The target is a DUF2141 domain-containing protein: MFSGYSQSIKNKHSLNITVTNFKNTKGSLRVCITDQKNNFLKDCLFSQIVSIEDDNVSLSFENLKNGTYAVSVYHDENNNGILETSGLFGFPSEPFGFSKNPSVRFGPPSFKKSAIIVNNDKNITIKLN

The starting binder is a nanobody, numbered sequentially along its chain: QVQLVESGGGLVQAGGSLRLSCAASGRTSSILYMGWFRQAPGKEREFVAAITWSDGSTYYADSVKGRFTISRDNAKNTVYLQMNSLKPEDTAVYYCAAKLKIPEGASPWDWGVYWGQGTQVTVSS

The predicted pose of the binder on its target:
């Protein structure tokens, strides 16, 4: 008899995320993960809102299938669900970050530059900008 | 979505002039501001000038006031930067930027800012 999925190929994985470089512990961290380029920064496959207890926040997404995923985070300092902006062109004034810590010099990065391959359990660190 | 194409960069002697152009295409009806930023090697991108699309109000970084003039042609969806009395310190890649109106309920990541690929300006002494 059989329990073939436990012996052959594990296809459900944990993605463990540590977010660093918080400037304060006010509000919450909003986390979004997507597996599709067309949904990147628009819709989340899964999301979390996590309390900030100290300088680092750890969280996990469980039961992820093999695939390519991008994670975006922002520190919602006043809990209004909005990434605050400032200045004439409205650049973000609240800390934010993406998986793989790509450059954000010209705005949000592409899905490709943020994407990680999940084919086993993964640990990543996202540093807020 | 808006696409921006810069032109007019090049090499010029100190004290000379250049005129940059940036043509916008796509969803241009939503444009609120257009402007210019620049980035010199090893330095952070800095604001240069902007113009409000509706009323033509202009804004300038202190370092360029009196030397640079931003203007617009709304019919062509084009912004211009007239750069006079150029200095070696003006050497940079110049980027056109457009700020568009953000629809209500948009994602927190829709900052509404679009960029050109940049045009090099080099001022030799």
């Amino acid at each position: 008899m059989f329990s073939g999925y436990s012996q052959s190929i594990k296809n459900k994985h944990s993605l463990n995320i540590t977010v660093t470089n918080f400037k304060n512990t006010k509000g919450s961290l909003r986390v979004c993960i997507t597996d599709q380029k067309n949904n990147f920064l628009k819709d989340c496959l899964f999301s979390q809102i996590v309390s900030i207890e100290d300088d680092n926040v750890s969280l996990s997404f469980e039961n992820l299938k093999n695939g390519t995923y991008a994670v975006s985070v922002y520190h919602d300092e006043n809990n209004n669900g909005i990434l605050e902006t400032s200045g004439l062109f409205g650049f973000p004034s609240e800390p934010f970050g993406f998986s793989k810590n790509p450059s954000v010099r010209f705005g949000p990065p592409s899905f490709k530059k943020s994407a990680i391959i999940v084919n086993n359990d993964k640990n990543i660190t996202i540093k807020l900008n | 979505q808006v696409q921006l194409v810069e032109s007019g960069g090049g090499l010029v002697q100190a004290g000379g002039s250049l005129r940059l152009s940036c043509a916008a295409s796509g969803r241009t009806s939503s444009i609120l501001y257009m402007g210019w930023f620049r980035q010199a090697p090893g330095k952070e991108r800095e604001f240069v000038a902007a113009i409000t699309w509706s009323d033509g109000s202009t804004y300038y970084a202190d370092s360029v006031k009196g030397r640079f003039t931003i203007s617009r042609d709304n019919a062509k969806n084009t912004v211009y930067l007239q750069m006079n009395s150029l200095k070696p310190e003006d050497t940079a890649v110049y980027y056109c930027a457009a700020k568009l109106k953000i629809p209500e309920g948009a994602s927190p990541w829709d900052w509404g800012v679009y960029w050109g690929q940049g045009t090099q300006v080099t001022v030799s002494s």

All structures and binding effects here are computed rather than measured, so they may be mistaken.

Round 1: does binding get better or worse with K to I at position 99, in the binder's CDR3?

Prediction: worse, most likely. K99 rests against the target's F89 and hydrogen-bonds to its backbone. An isoleucine side chain cannot make that bond, a possible cause, though the variant cannot be placed reliably. The starting design remains the baseline.

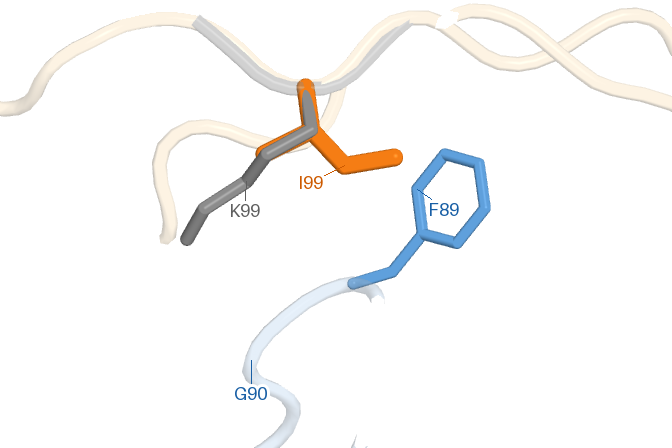
K to I at position 99, overlaid on the earlier pose, with the old side chain gray, the new one orange and target F89 and G90 blue. Dashes in these pictures mark polar contacts in a single prediction; only those that persist from model to model count as bonds in the text.

Round 2: how does A to K at position 97, also in CDR3, affect affinity?

Prediction: affinity decreases. The small A97 touches target F89, where a long, charged lysine may not fit, although no trustworthy pose shows this. Alanine stays.

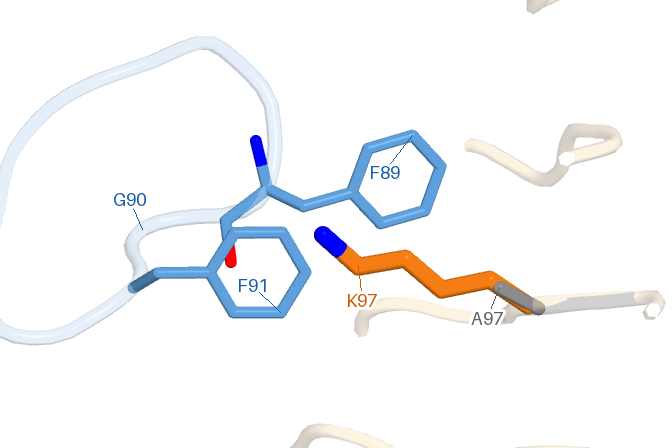
A to K at position 97, overlaid on the earlier pose beside target F89, G90 and F91.

Round 3: what's P to M at position 108, in the binder's CDR3, likely to do to binding?

Prediction: likely enhance it greatly. Proline touches only the target's Y74, while methionine also reaches I82 and L83. Its long, flexible side chain seems to cover more of this hydrophobic patch. The replacement joins the baseline.

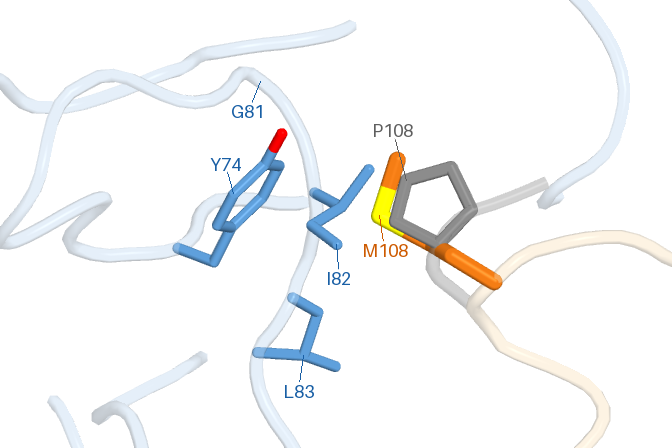
P to M at position 108, with target Y74, I82 and L83.

Round 4: is the variant with Y to G at position 59, in CDR2, worse at binding than the baseline?

Prediction: yes, far worse. Y59 lies against target L88, and glycine makes no lasting contact, presumably leaving that leucine less covered. The baseline stands.

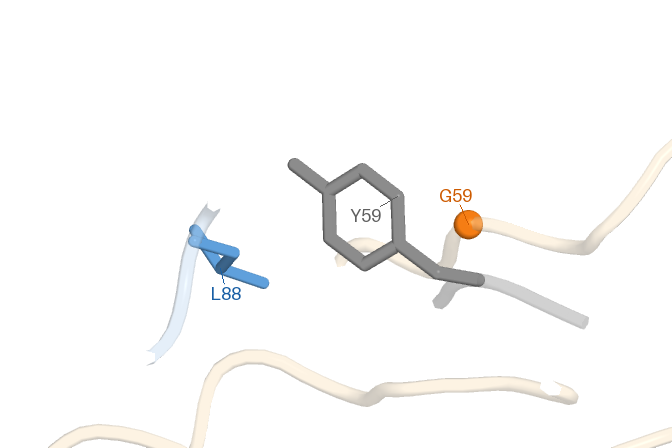
Y to G at position 59, with target L88.

Round 5: do Y to F at position 33 (CDR1) and S to G at position 107 (CDR3) improve recognition of the target?

Prediction: no, recognition worsens. F33 still touches target L88 and F89, but glycine gives up serine's hydrogen bond to the target's L41 backbone, and binder M108 loses touch with target I82. Those losses may matter, though neither replacement is tested alone. Both are dropped.

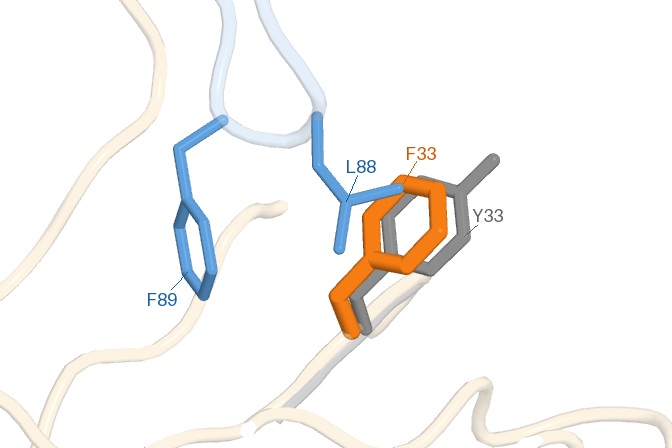
Y to F at position 33, with target L88 and F89.

Round 6: is a binder with Y to W at position 33 and A to Y at position 97 worth pursuing?

Prediction: no, it binds far worse. Both original residues touch target F89, and Y33 also meets L88. Larger rings could crowd that loop, but the pose is uncertain and the two effects cannot be separated. Neither is kept.

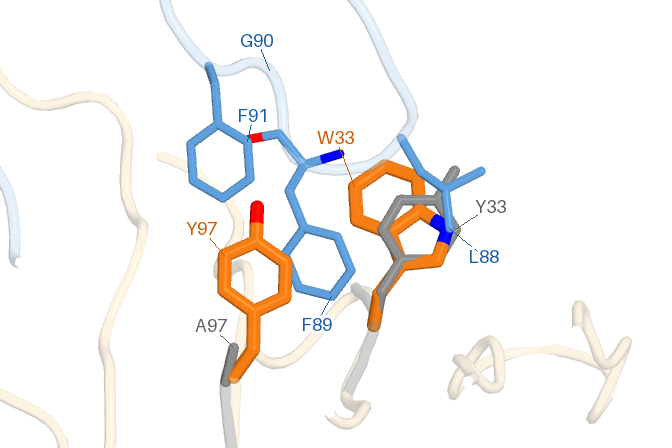
Y to W at position 33 and A to Y at position 97, overlaid on the earlier pose beside target L88 through F91.

Round 7: does binding get better or worse with L to I at position 32 (CDR1) and V to I at position 113 (CDR3)?

Prediction: better, most likely. Position 32 has no stable target contact before or after, and I113 touches target F89 and F91 as valine does. Its extra carbon may fill the space by those rings, but the unchanged contacts don't reveal which replacement helps. Both enter the baseline.

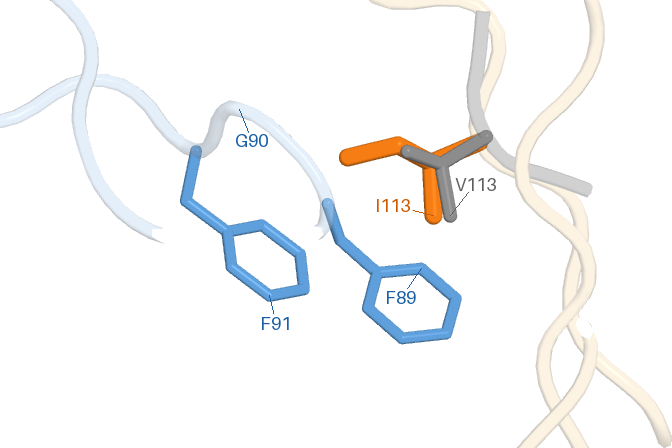
V to I at position 113, with target F89, G90 and F91.

Round 8: how does W to I at position 109, in CDR3, affect affinity?

Prediction: affinity falls sharply. W109 nestles among the target's L41, Y74, L83, F96, F98 and P108. Isoleucine is probably too small to span this hydrophobic surface, and no dependable pose emerges. Tryptophan stays.

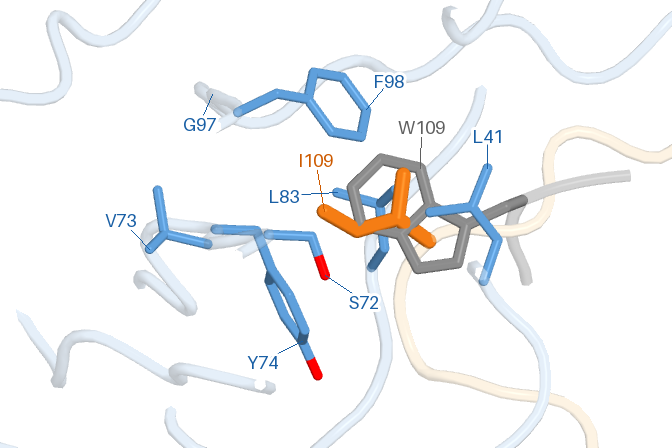
W to I at position 109, with target L41, Y74, L83 and F98.

Round 9: what's W to F at binder position 109 likely to do to binding?

Prediction: likely diminish it greatly. The variant's placement is unresolved, but the result suggests that a single aromatic ring cannot stand in for tryptophan's broad contacts. The baseline is unchanged.

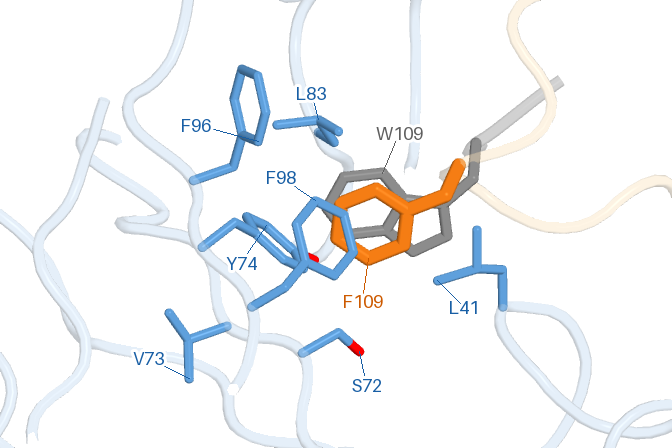
W to F at position 109, with target L41, Y74, F96 and F98.

Round 10: is the variant with A to W at position 50, in CDR2, worse at binding than the baseline?

Prediction: yes, much worse. A50 already touches target F89, so there may be no room for tryptophan. Without a credible pose, that remains an inference. Alanine is retained.

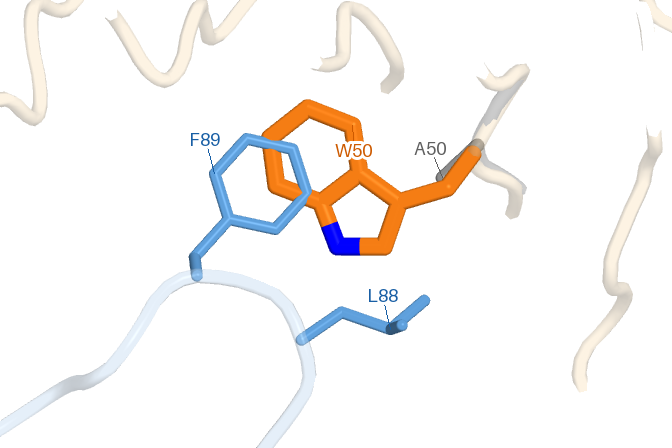
A to W at position 50, overlaid on the earlier pose beside target L88 and F89.

Round 11: does Y to L at binder position 33 improve recognition of the target?

Prediction: yes, recognition improves. Leucine touches target L88 and F89 just as tyrosine does, so the contacts alone don't explain the gain. A smaller, wholly nonpolar side chain may sit more comfortably against this greasy pair. L33 joins the baseline.

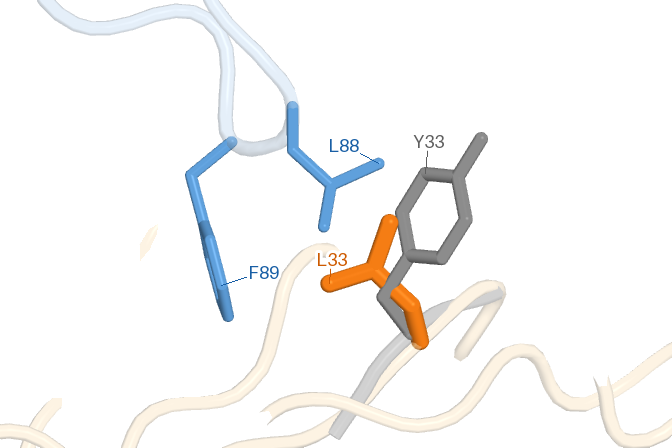
Y to L at position 33, with target L88 and F89.

Round 12: is W to L at position 111, in CDR3, worth pursuing?

Prediction: no, it binds worse. W111 spreads across the target's L83, P92, F96, G107 and P108, of which leucine reaches only P92. The lost coverage is the likely cost, and tryptophan stays.

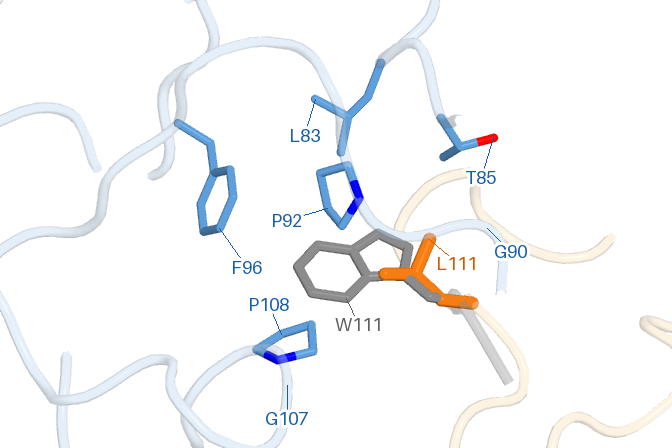
W to L at position 111, with target L83, P92, F96, G107 and P108.

Round 13: does binding get better or worse with I to Y at binder position 113?

Prediction: worse, most likely. Tyrosine keeps contact with target F91 but trades F89 for P92, while binder W109 loses target P108. The ring may be too bulky to sit where isoleucine does. The baseline holds.

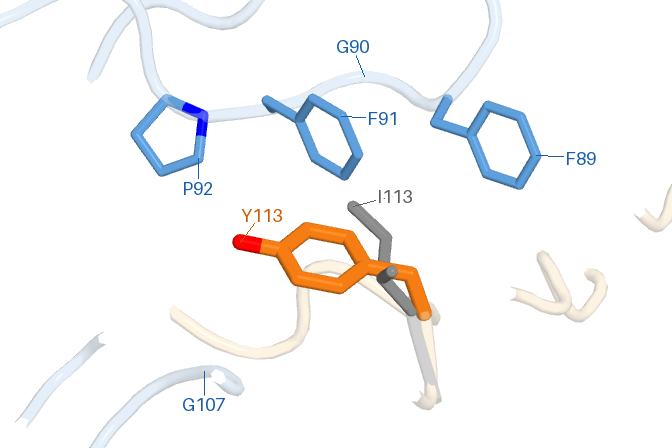
I to Y at position 113, with target F89, F91 and P92.

Round 14: how does Y to F at binder position 59 affect affinity?

Prediction: no discernible effect. Either ring leans on target L88, which suggests that tyrosine's hydroxyl adds little. The baseline keeps Y59.

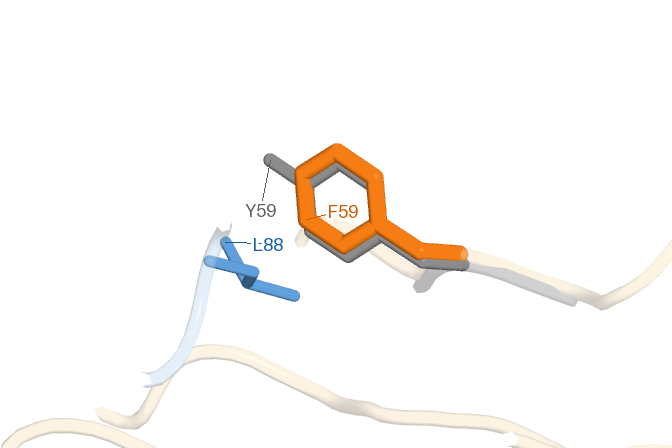
Y to F at position 59, with target L88.

Round 15: what are Y to H at position 59 and K to H at position 99 likely to do to the nanobody's binding?

Prediction: likely diminish it. H59 still meets target L88, and H99 still touches target F89 and hydrogen-bonds to its backbone. The binder's F47 even gains contact with F89, so the contacts don't account for the decline. Both replacements are discarded.

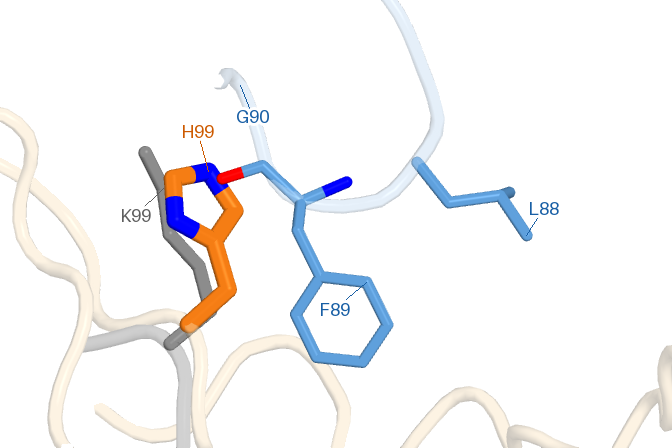
K to H at position 99, with target L88, F89 and G90.

Round 16: is a binder with Y to V at position 59 and S to K at position 107 worse than the baseline?

Prediction: yes, far worse. Valine only grazes target L88. K107 exchanges the hydrogen bond to target L41 for contact with K42 and a salt bridge to D43, while binder W109 gains target S72 and loses P108. Poor coverage of L88 would fit round 4, though either replacement could contribute. Neither carries forward.

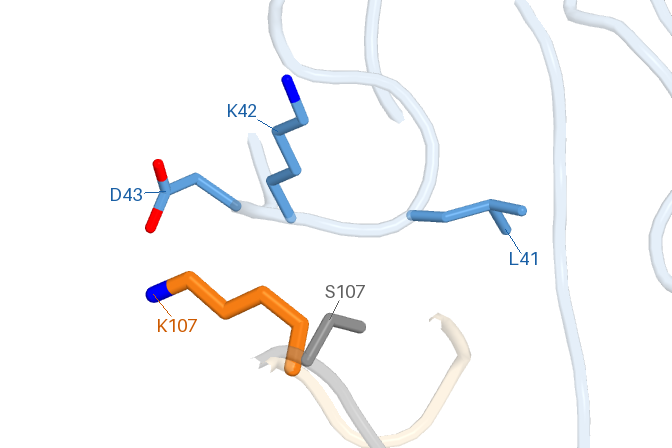
S to K at position 107, with target L41, K42 and D43.

Round 17: does W to M at binder position 109 improve recognition of the target?

Prediction: no, recognition worsens greatly. No convincing pose emerges, but methionine, like isoleucine and phenylalanine, probably offers too little surface for the patch around target Y74, F96 and F98. The baseline keeps W109.

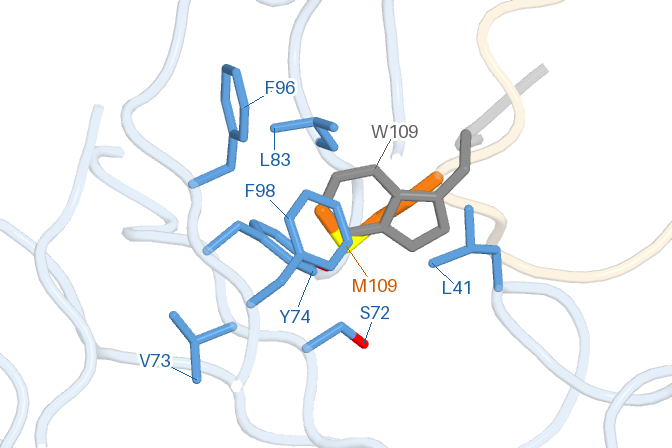
W to M at position 109, with target L41, Y74, F96 and F98.

The best design overall combines L to I at position 32, Y to L at position 33, P to M at position 108 and V to I at position 113. It is predicted to bind far better than the start, with a confidently modelled interface.

Its sequence is: QVQLVESGGGLVQAGGSLRLSCAASGRTSSIILMGWFRQAPGKEREFVAAITWSDGSTYYADSVKGRFTISRDNAKNTVYLQMNSLKPEDTAVYYCAAKLKIPEGASMWDWGIYWGQGTQVTVSS

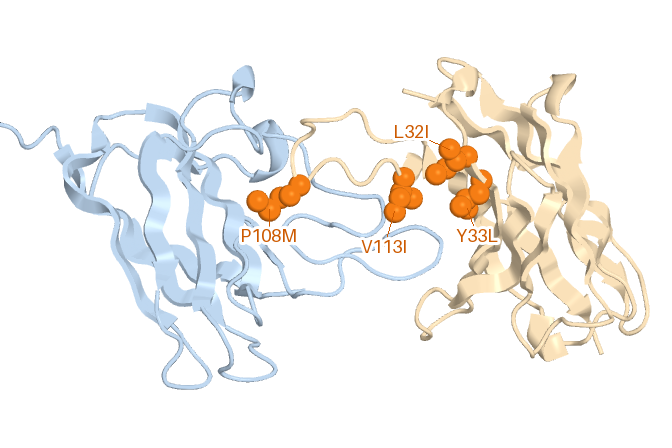
The final complex, with the target pale blue, the binder pale orange and side chains that differ from the start as orange spheres.

What does this target want from a binder? The predictions favor hydrophobic side chains sized to each part of the site. Over the target's Y74, L83 and F96, that means reach and breadth from CDR3: methionine at 108 and tryptophans at 109 and 111.

Around the target's L88 to F91 loop, they favor more modest shapes: leucine at binder position 33, alanines at 50 and 97, and isoleucine at 113, whose benefit is seen only together with I32. Position 59 does best with a tyrosine or phenylalanine ring against L88.

The favored design also keeps K99 and S107, which hydrogen-bond to the target's backbone. Its framework contacts go untested: F37, Y95 and W115 meet target phenylalanines, while Q39 and R45 hydrogen-bond to target R105.

In the binder, the predictions argue against shrinking either CDR3 tryptophan, removing the ring at 59, replacing K99 with isoleucine, or forcing bulky side chains into 50, 97 or 113.